The target is a CheW-like domain-containing protein from Heyndrickxia.

Target sequence: MKSNYVIFRVGDNDFGIEIQYVISIEKVTEITCLPQMPDYIKGITNLRGQMKGVIDAATLLFNQSIEIDESTRFLLLDIHQSDIALMVSKTNEILSIDEEEIKPIDSINATSEIFKGVALIDNRMISILNIEKLLSTLDALETVSAVHLG

Starting minibinder: SKKLKQRNLKIFMYFVQGIREVLVEMAREVLKEEKGDEGYEERKKIVKKNLKLNERQYKKLIKQVEKSGSVSEEELQELKNNRRELKELIKQ

All structures here are modelled, so every effect on binding is a prediction rather than a measurement.

What happens when the binder takes three leucines, F12→L, F15→L and E42→L? Its F12 rests on target F62, its F15 sits among target N13, F15, F62 and F115, and its E42 hydrogen-bonds to target N123.

The variant comes out behind the starting design in the prediction. Binder L12 still meets target F62, but L15 loses target N13 and L42 has no steady partner. Leucine may fill the aromatic patch less well, though the lost hydrogen bond could also matter.

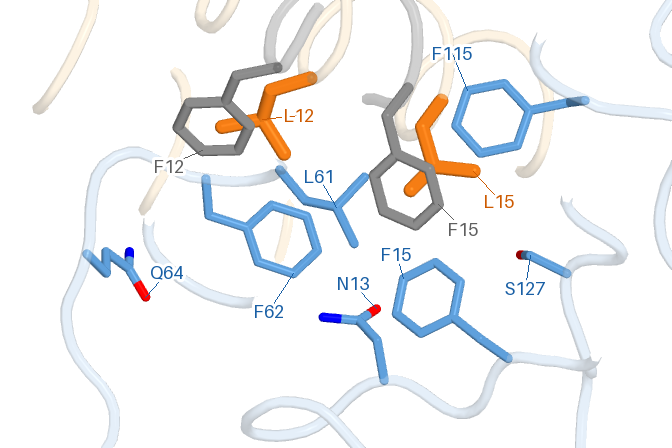
Binder F15→L and F12→L near target N13, F15, F62 and F115, with old side chains gray, new ones orange and target residues blue. Each close-up shows one of several predicted models, with close polar atoms joined by dashes; a bond that most other predictions lack is treated as absent in the text.

How does F12→L fare alongside F15→V and L4→I? This trial replaces the same rings beside target F62, plus a leucine that leans on target P38 and Y40.

It underperforms badly in silico, and the starting design remains the current lead. The binder cannot be placed reliably on the target, leaving no contacts to interpret. Both trials remove the same phenylalanines, suggesting that at least one helps anchor the first helix.

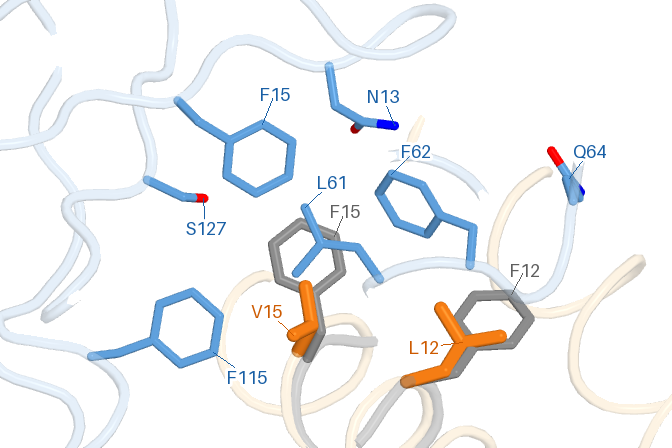
Binder F15→V and F12→L, with target N13, F15, F62 and F115.

What about S1→N, V22→I and M26→E? Binder S1 has no steady target contact, while on the first helix V22 touches target V118 and M26 grazes target K103 and L120.

This combination comes out ahead in the prediction and becomes the current lead. Binder N1 stays free, I22 extends its reach to target K103 and I105, and E26 lies against target L120 while forming a salt bridge with K103. Added bulk and charge pairing are both plausible contributors.

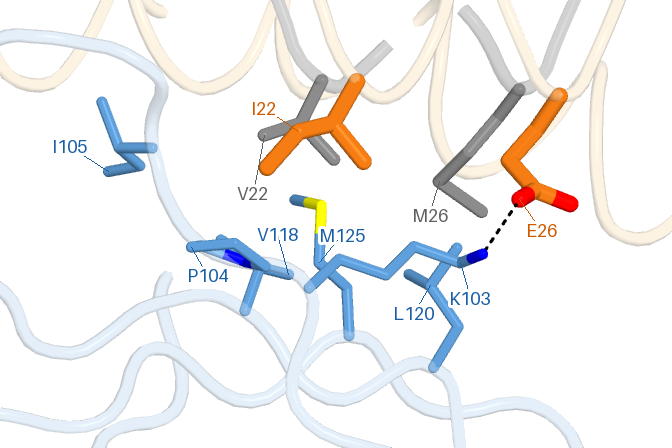
Binder V22→I and M26→E beside target K103, I105, V118 and L120.

On the second helix, binder N50 touches target M125. What does N50→F do?

It outperforms the current lead in silico and is kept. The ring retains target M125 and also spreads across L120, N123 and R124. A broad hydrophobic side chain probably covers this surface better than a small amide can.

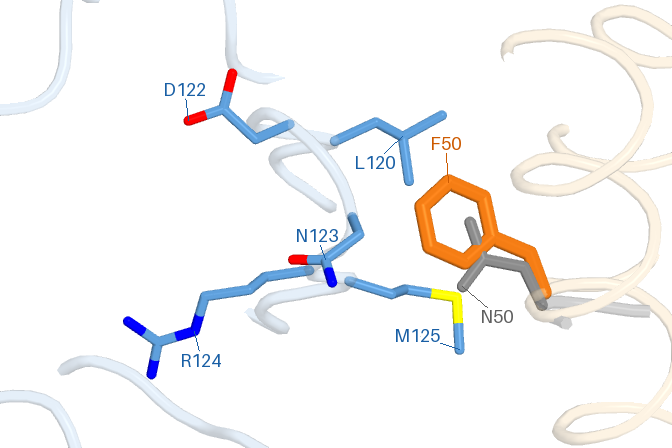
Binder N50→F among target L120, N123, R124 and M125.

Where do E21→D, E26→L and R56→M take the design? Binder E21 sits near the like-charged target D106, while E26 and R56 form salt bridges with target K103 and D12, respectively.

The prediction puts this variant far behind. Binder D21 has no steady contact, and L26 and M56 only brush target L120 and D12. Losing both salt bridges may outweigh any relief from repulsion, although the trial cannot separate the edits.

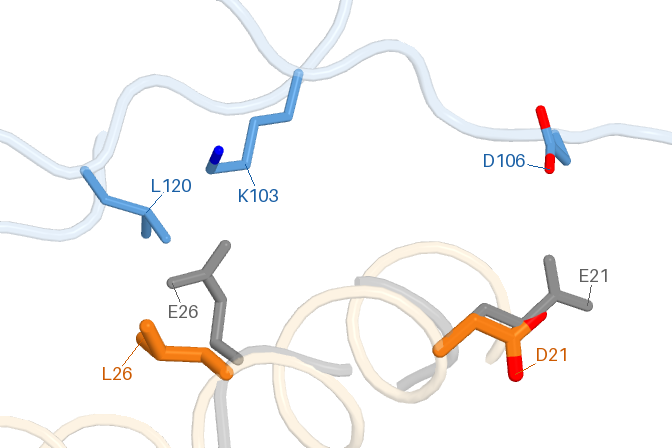
Binder E26→L and E21→D near target K103, D106 and L120.

Binder Q57, on the second helix, hydrogen-bonds to target N13. What comes of shortening it by one carbon with Q57→N?

The edit comes out far ahead in the prediction and joins the current lead. Binder N57 keeps the same partner, while contacts appear on the first helix: L9 with target N63, F15 with target N13, and I19 with target V118. The shorter amide may let the binder settle more snugly, though the local bond alone does not explain so large a gain.

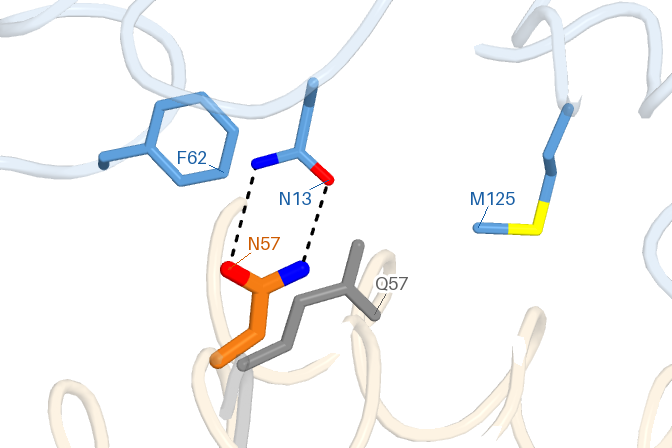
Binder Q57→N with target N13, F62 and M125.

What follows from L4→S, F15→Y and Q17→N? Binder L4 lies against target P38 and Y40, binder F15 nestles among target N13, F15, F62, F115 and S127, and binder Q17 has no steady partner.

Together they outperform the current lead in silico, and all three carry forward. Binder Y15 keeps the ring's contacts and adds hydrogen bonds to target N13 and S127. Binder S4 retains its neighbours and bonds to target D39, backbone included, while N17 stays unengaged. Either new hydroxyl could be helping by pairing with nearby polar groups.

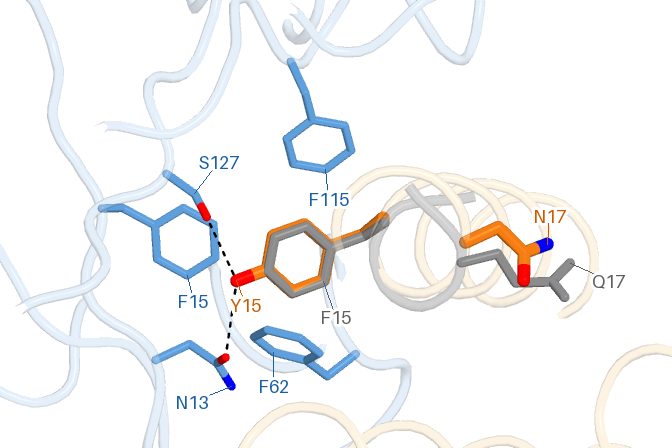
Binder F15→Y and Q17→N, with target N13, F15, F62, F115 and S127.

Binder L23 rests against target M125. What if L23→A trims it to a methyl group?

The two designs come out about level in the prediction, so the current lead stays. Alanine still touches target M125. Elsewhere, binder Y14 gains target I105 and F115 while E26 loses its salt bridge, changes that may offset each other.

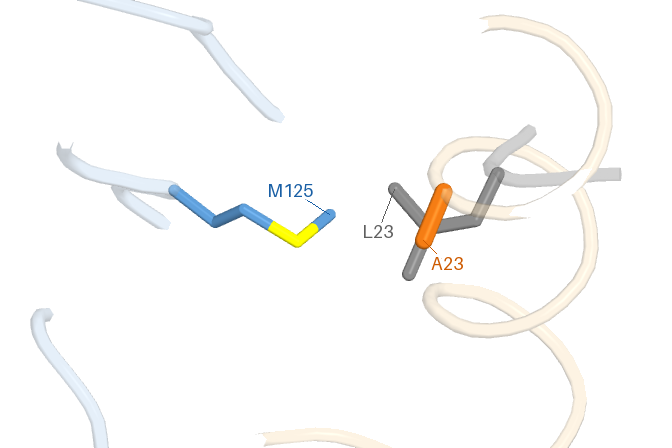
Binder L23→A next to target M125.

How does the first helix respond to R7→K, N8→Y and L9→S? Binder R7 skims target Y40, T137 and L138, and L9 touches target N63. Between them, N8 hydrogen-bonds to target D39, N63 and the backbone of T59.

This set underperforms in silico. Binder K7 meets target L138 and Y8 lies against target Y40, T59 and N63, but the asparagine's hydrogen bonds are gone. Binder S9 disengages, and S4 loses much of its hold. A bulky ring may disrupt this polar network, though the other edits could share the blame.

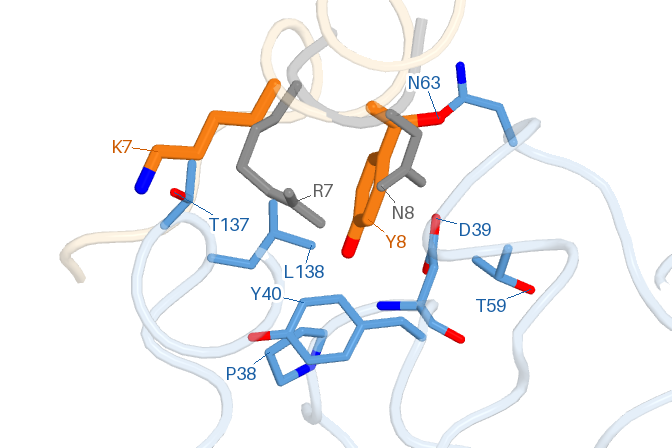
Binder N8→Y and R7→K near target D39, Y40, T59, N63 and L138.

What does E26→L do on its own? The binder's glutamate touches target L120 and pairs with K103.

The prediction is essentially unchanged, and the edit is not kept. Leucine gives up the salt bridge and only grazes target L120, while binder I19 and L53 pick up target V118 and N13. The bridge seems dispensable here, so the earlier setback involving E26→L may reflect its companion edits or the different design it was made in.

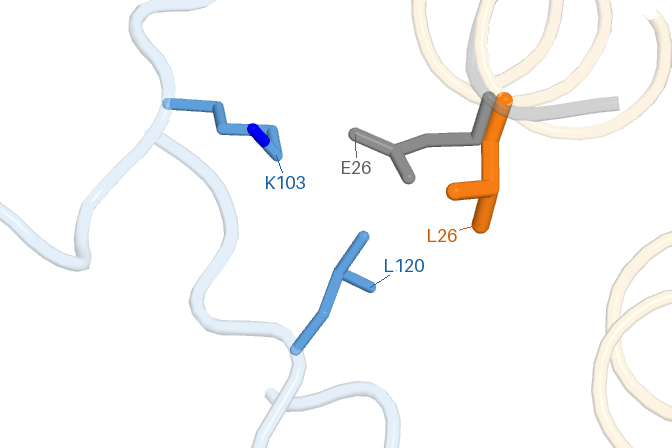
Binder E26→L beside target K103 and L120.

What is the effect of Y15→H, I22→F and K60→R? Binder Y15 bonds to target N13 and S127, I22 touches target K103 and V118, and K60 forms a salt bridge with target D12.

In silico it is roughly a draw, leaving the current lead in place. Binder H15 keeps the bond to target S127 but loses N13 and F62. Binder F22 adds target L120 and M125, and R60 preserves the charge pair. Wider coverage at position 22 might compensate for the smaller ring at 15.

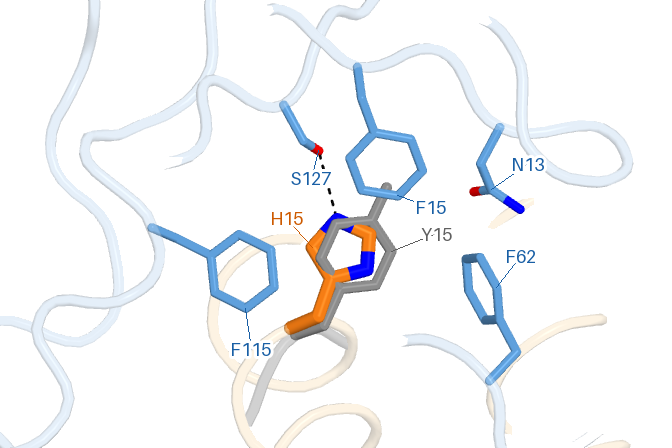
Binder Y15→H among target N13, F15, F62, F115 and S127.

Binder Y14 hydrogen-bonds to target N109 and touches S112. How does Y14→T compare?

It comes out neither clearly ahead nor behind in the prediction, so tyrosine stays. Threonine loses the hydrogen bond but fits against target T111, S112 and F115, apparently an even trade.

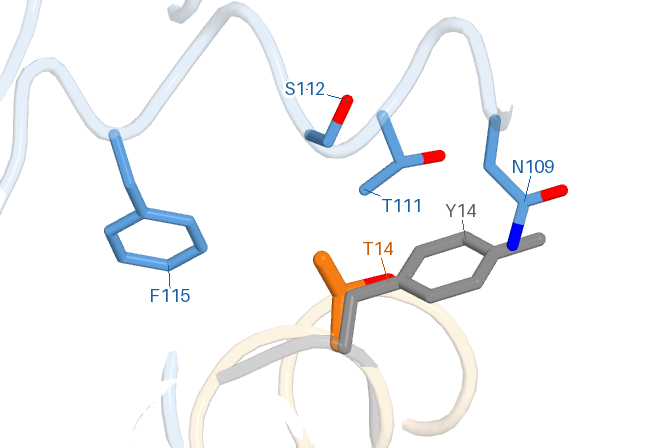
Binder Y14→T near target N109, T111, S112 and F115.

And if Y14→T is joined by S4→D and Y15→H? All three original binder residues make hydrogen bonds: Y14 to target N109, S4 to target D39, and Y15 to target N13 and S127.

The variant roughly matches the current lead in silico without replacing it. Binder D4 now faces the like charge of target D39, T14 sits as in the previous trial, and H15 retains the aromatic neighbours and the bond to target S127. New contacts, including binder R7 with target L138, may cushion the losses.

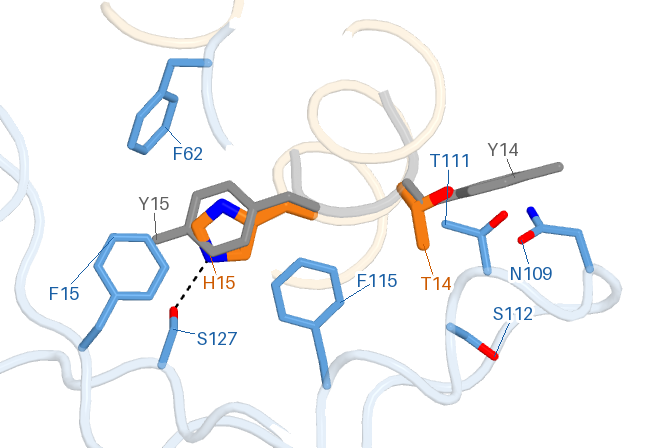
Binder Y15→H and Y14→T with target F15, F62, T111, F115 and S127.

What do L9→K, Y15→W and E26→V bring? Binder L9 touches target N63, Y15 occupies the aromatic patch beside target S127, and E26 pairs with target K103.

This design comes out far behind in the prediction, and it docks differently. Binder W15 now lies against target T111, I114, L134 and T137, V26 moves to target I105, V118 and M125, and K9 has no steady partner. Tryptophan may be too large for the tyrosine's site, though it is not tested alone.

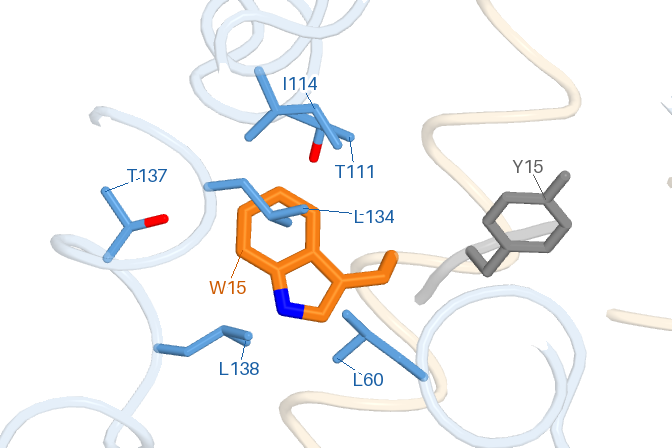
Binder Y15→W near target T111, I114, L134 and T137, with the old binder laid onto the new pose.

How do L9→N, L23→Y and L53→N play out? Binder L9 contacts target N63, L23 and L53 both meet target M125, and L53 also touches target D12.

They underperform by a wide margin in silico. Binder N9 gains a hydrogen bond to target N63 and Y23 reaches target V118, but N53 makes only glancing contact, and Y15 loses target S127. Extra bulk at 23 or lost hydrophobic cover at 53 could be nudging that tyrosine out of position.

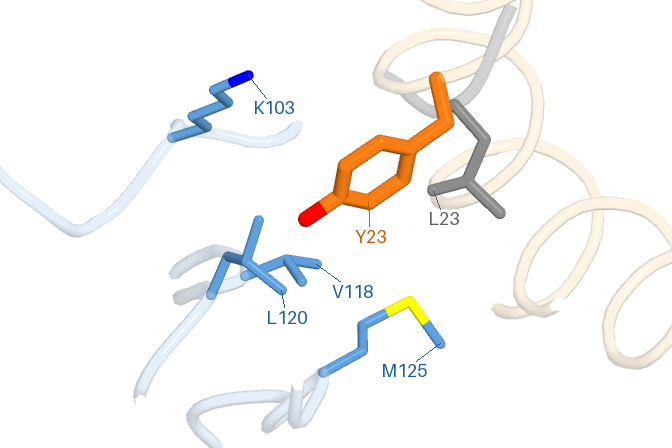
Binder L23→Y beside target K103, V118, L120 and M125.

What changes with N1→R, I22→T and F50→K? Binder N1 just brushes target D39, I22 meets target K103 and V118, and F50 covers target L120, N123, R124 and M125.

The variant comes out behind in the prediction. Binder R1 has no steady contact, and T22 keeps its neighbours while adding target L120. Binder K50 bonds to the backbone of target D122 but retains only M125 from the ring's footprint. That lost coverage is a likely cost, perhaps alongside the more polar residue at 22.

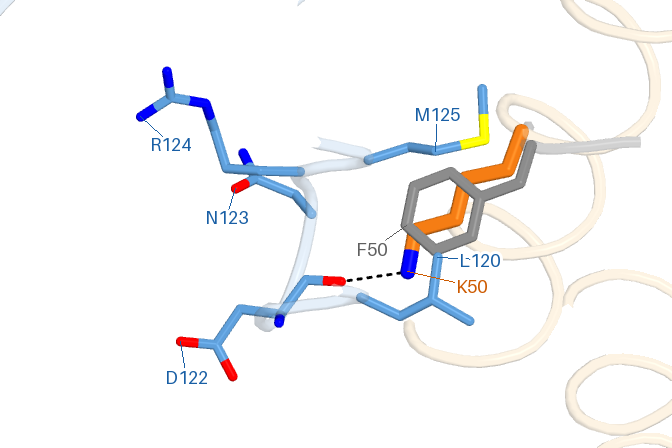
Binder F50→K among target L120, D122, N123, R124 and M125.

The best design overall is the one from the seventh trial, carrying S1→N, L4→S, F15→Y, Q17→N, V22→I, M26→E, N50→F and Q57→N. It comes out far ahead of the start in the prediction, with a confidently modelled interface.

Final sequence: NKKSKQRNLKIFMYYVNGIREILVEEAREVLKEEKGDEGYEERKKIVKKFLKLNERNYKKLIKQVEKSGSVSEEELQELKNNRRELKELIKQ

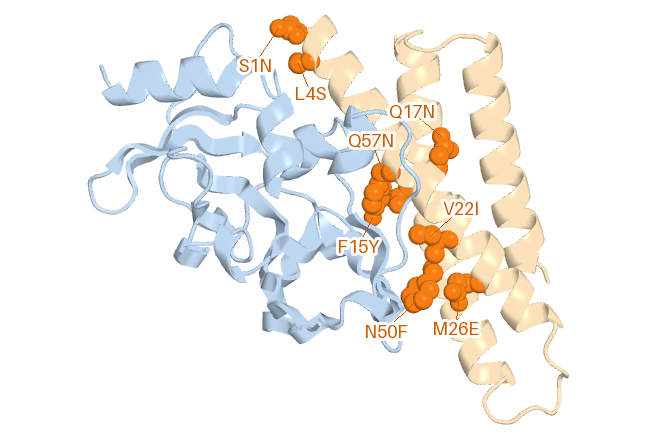
The whole final complex, with the target pale blue, the binder pale orange and side chains that differ from the start as orange spheres.

So what does this target want from a binder? On the first helix, the predictions favor a medium-sized aromatic ring at position 15, set against target F15, F62 and F115. Tyrosine also bonds to target N13 and S127, and histidine is tolerated in the combinations tried. Designs with leucine, valine or tryptophan there fall behind, always with other edits present. Binder F12 and I11 extend this hydrophobic face, while small polar residues at 4 and 8 suit the region around target D39 and N63.

The clearest evidence comes from single edits on the second helix. The predictions favor phenylalanine at 50, covering target L120 and M125, and the short amide of asparagine at 57, bonding to target N13. Back on the first helix, a hydrophobic residue at 22 appears to suit target V118, and there is room for variation nearby: threonine at 14, alanine at 23 and leucine at 26 each make little difference alone.

The predictions argue against combinations that strip the rings from binder positions 12 and 15, put bulk into the polar network at 8, remove the salt bridges to target K103 and D12 together, or make the residues around target M125 more polar.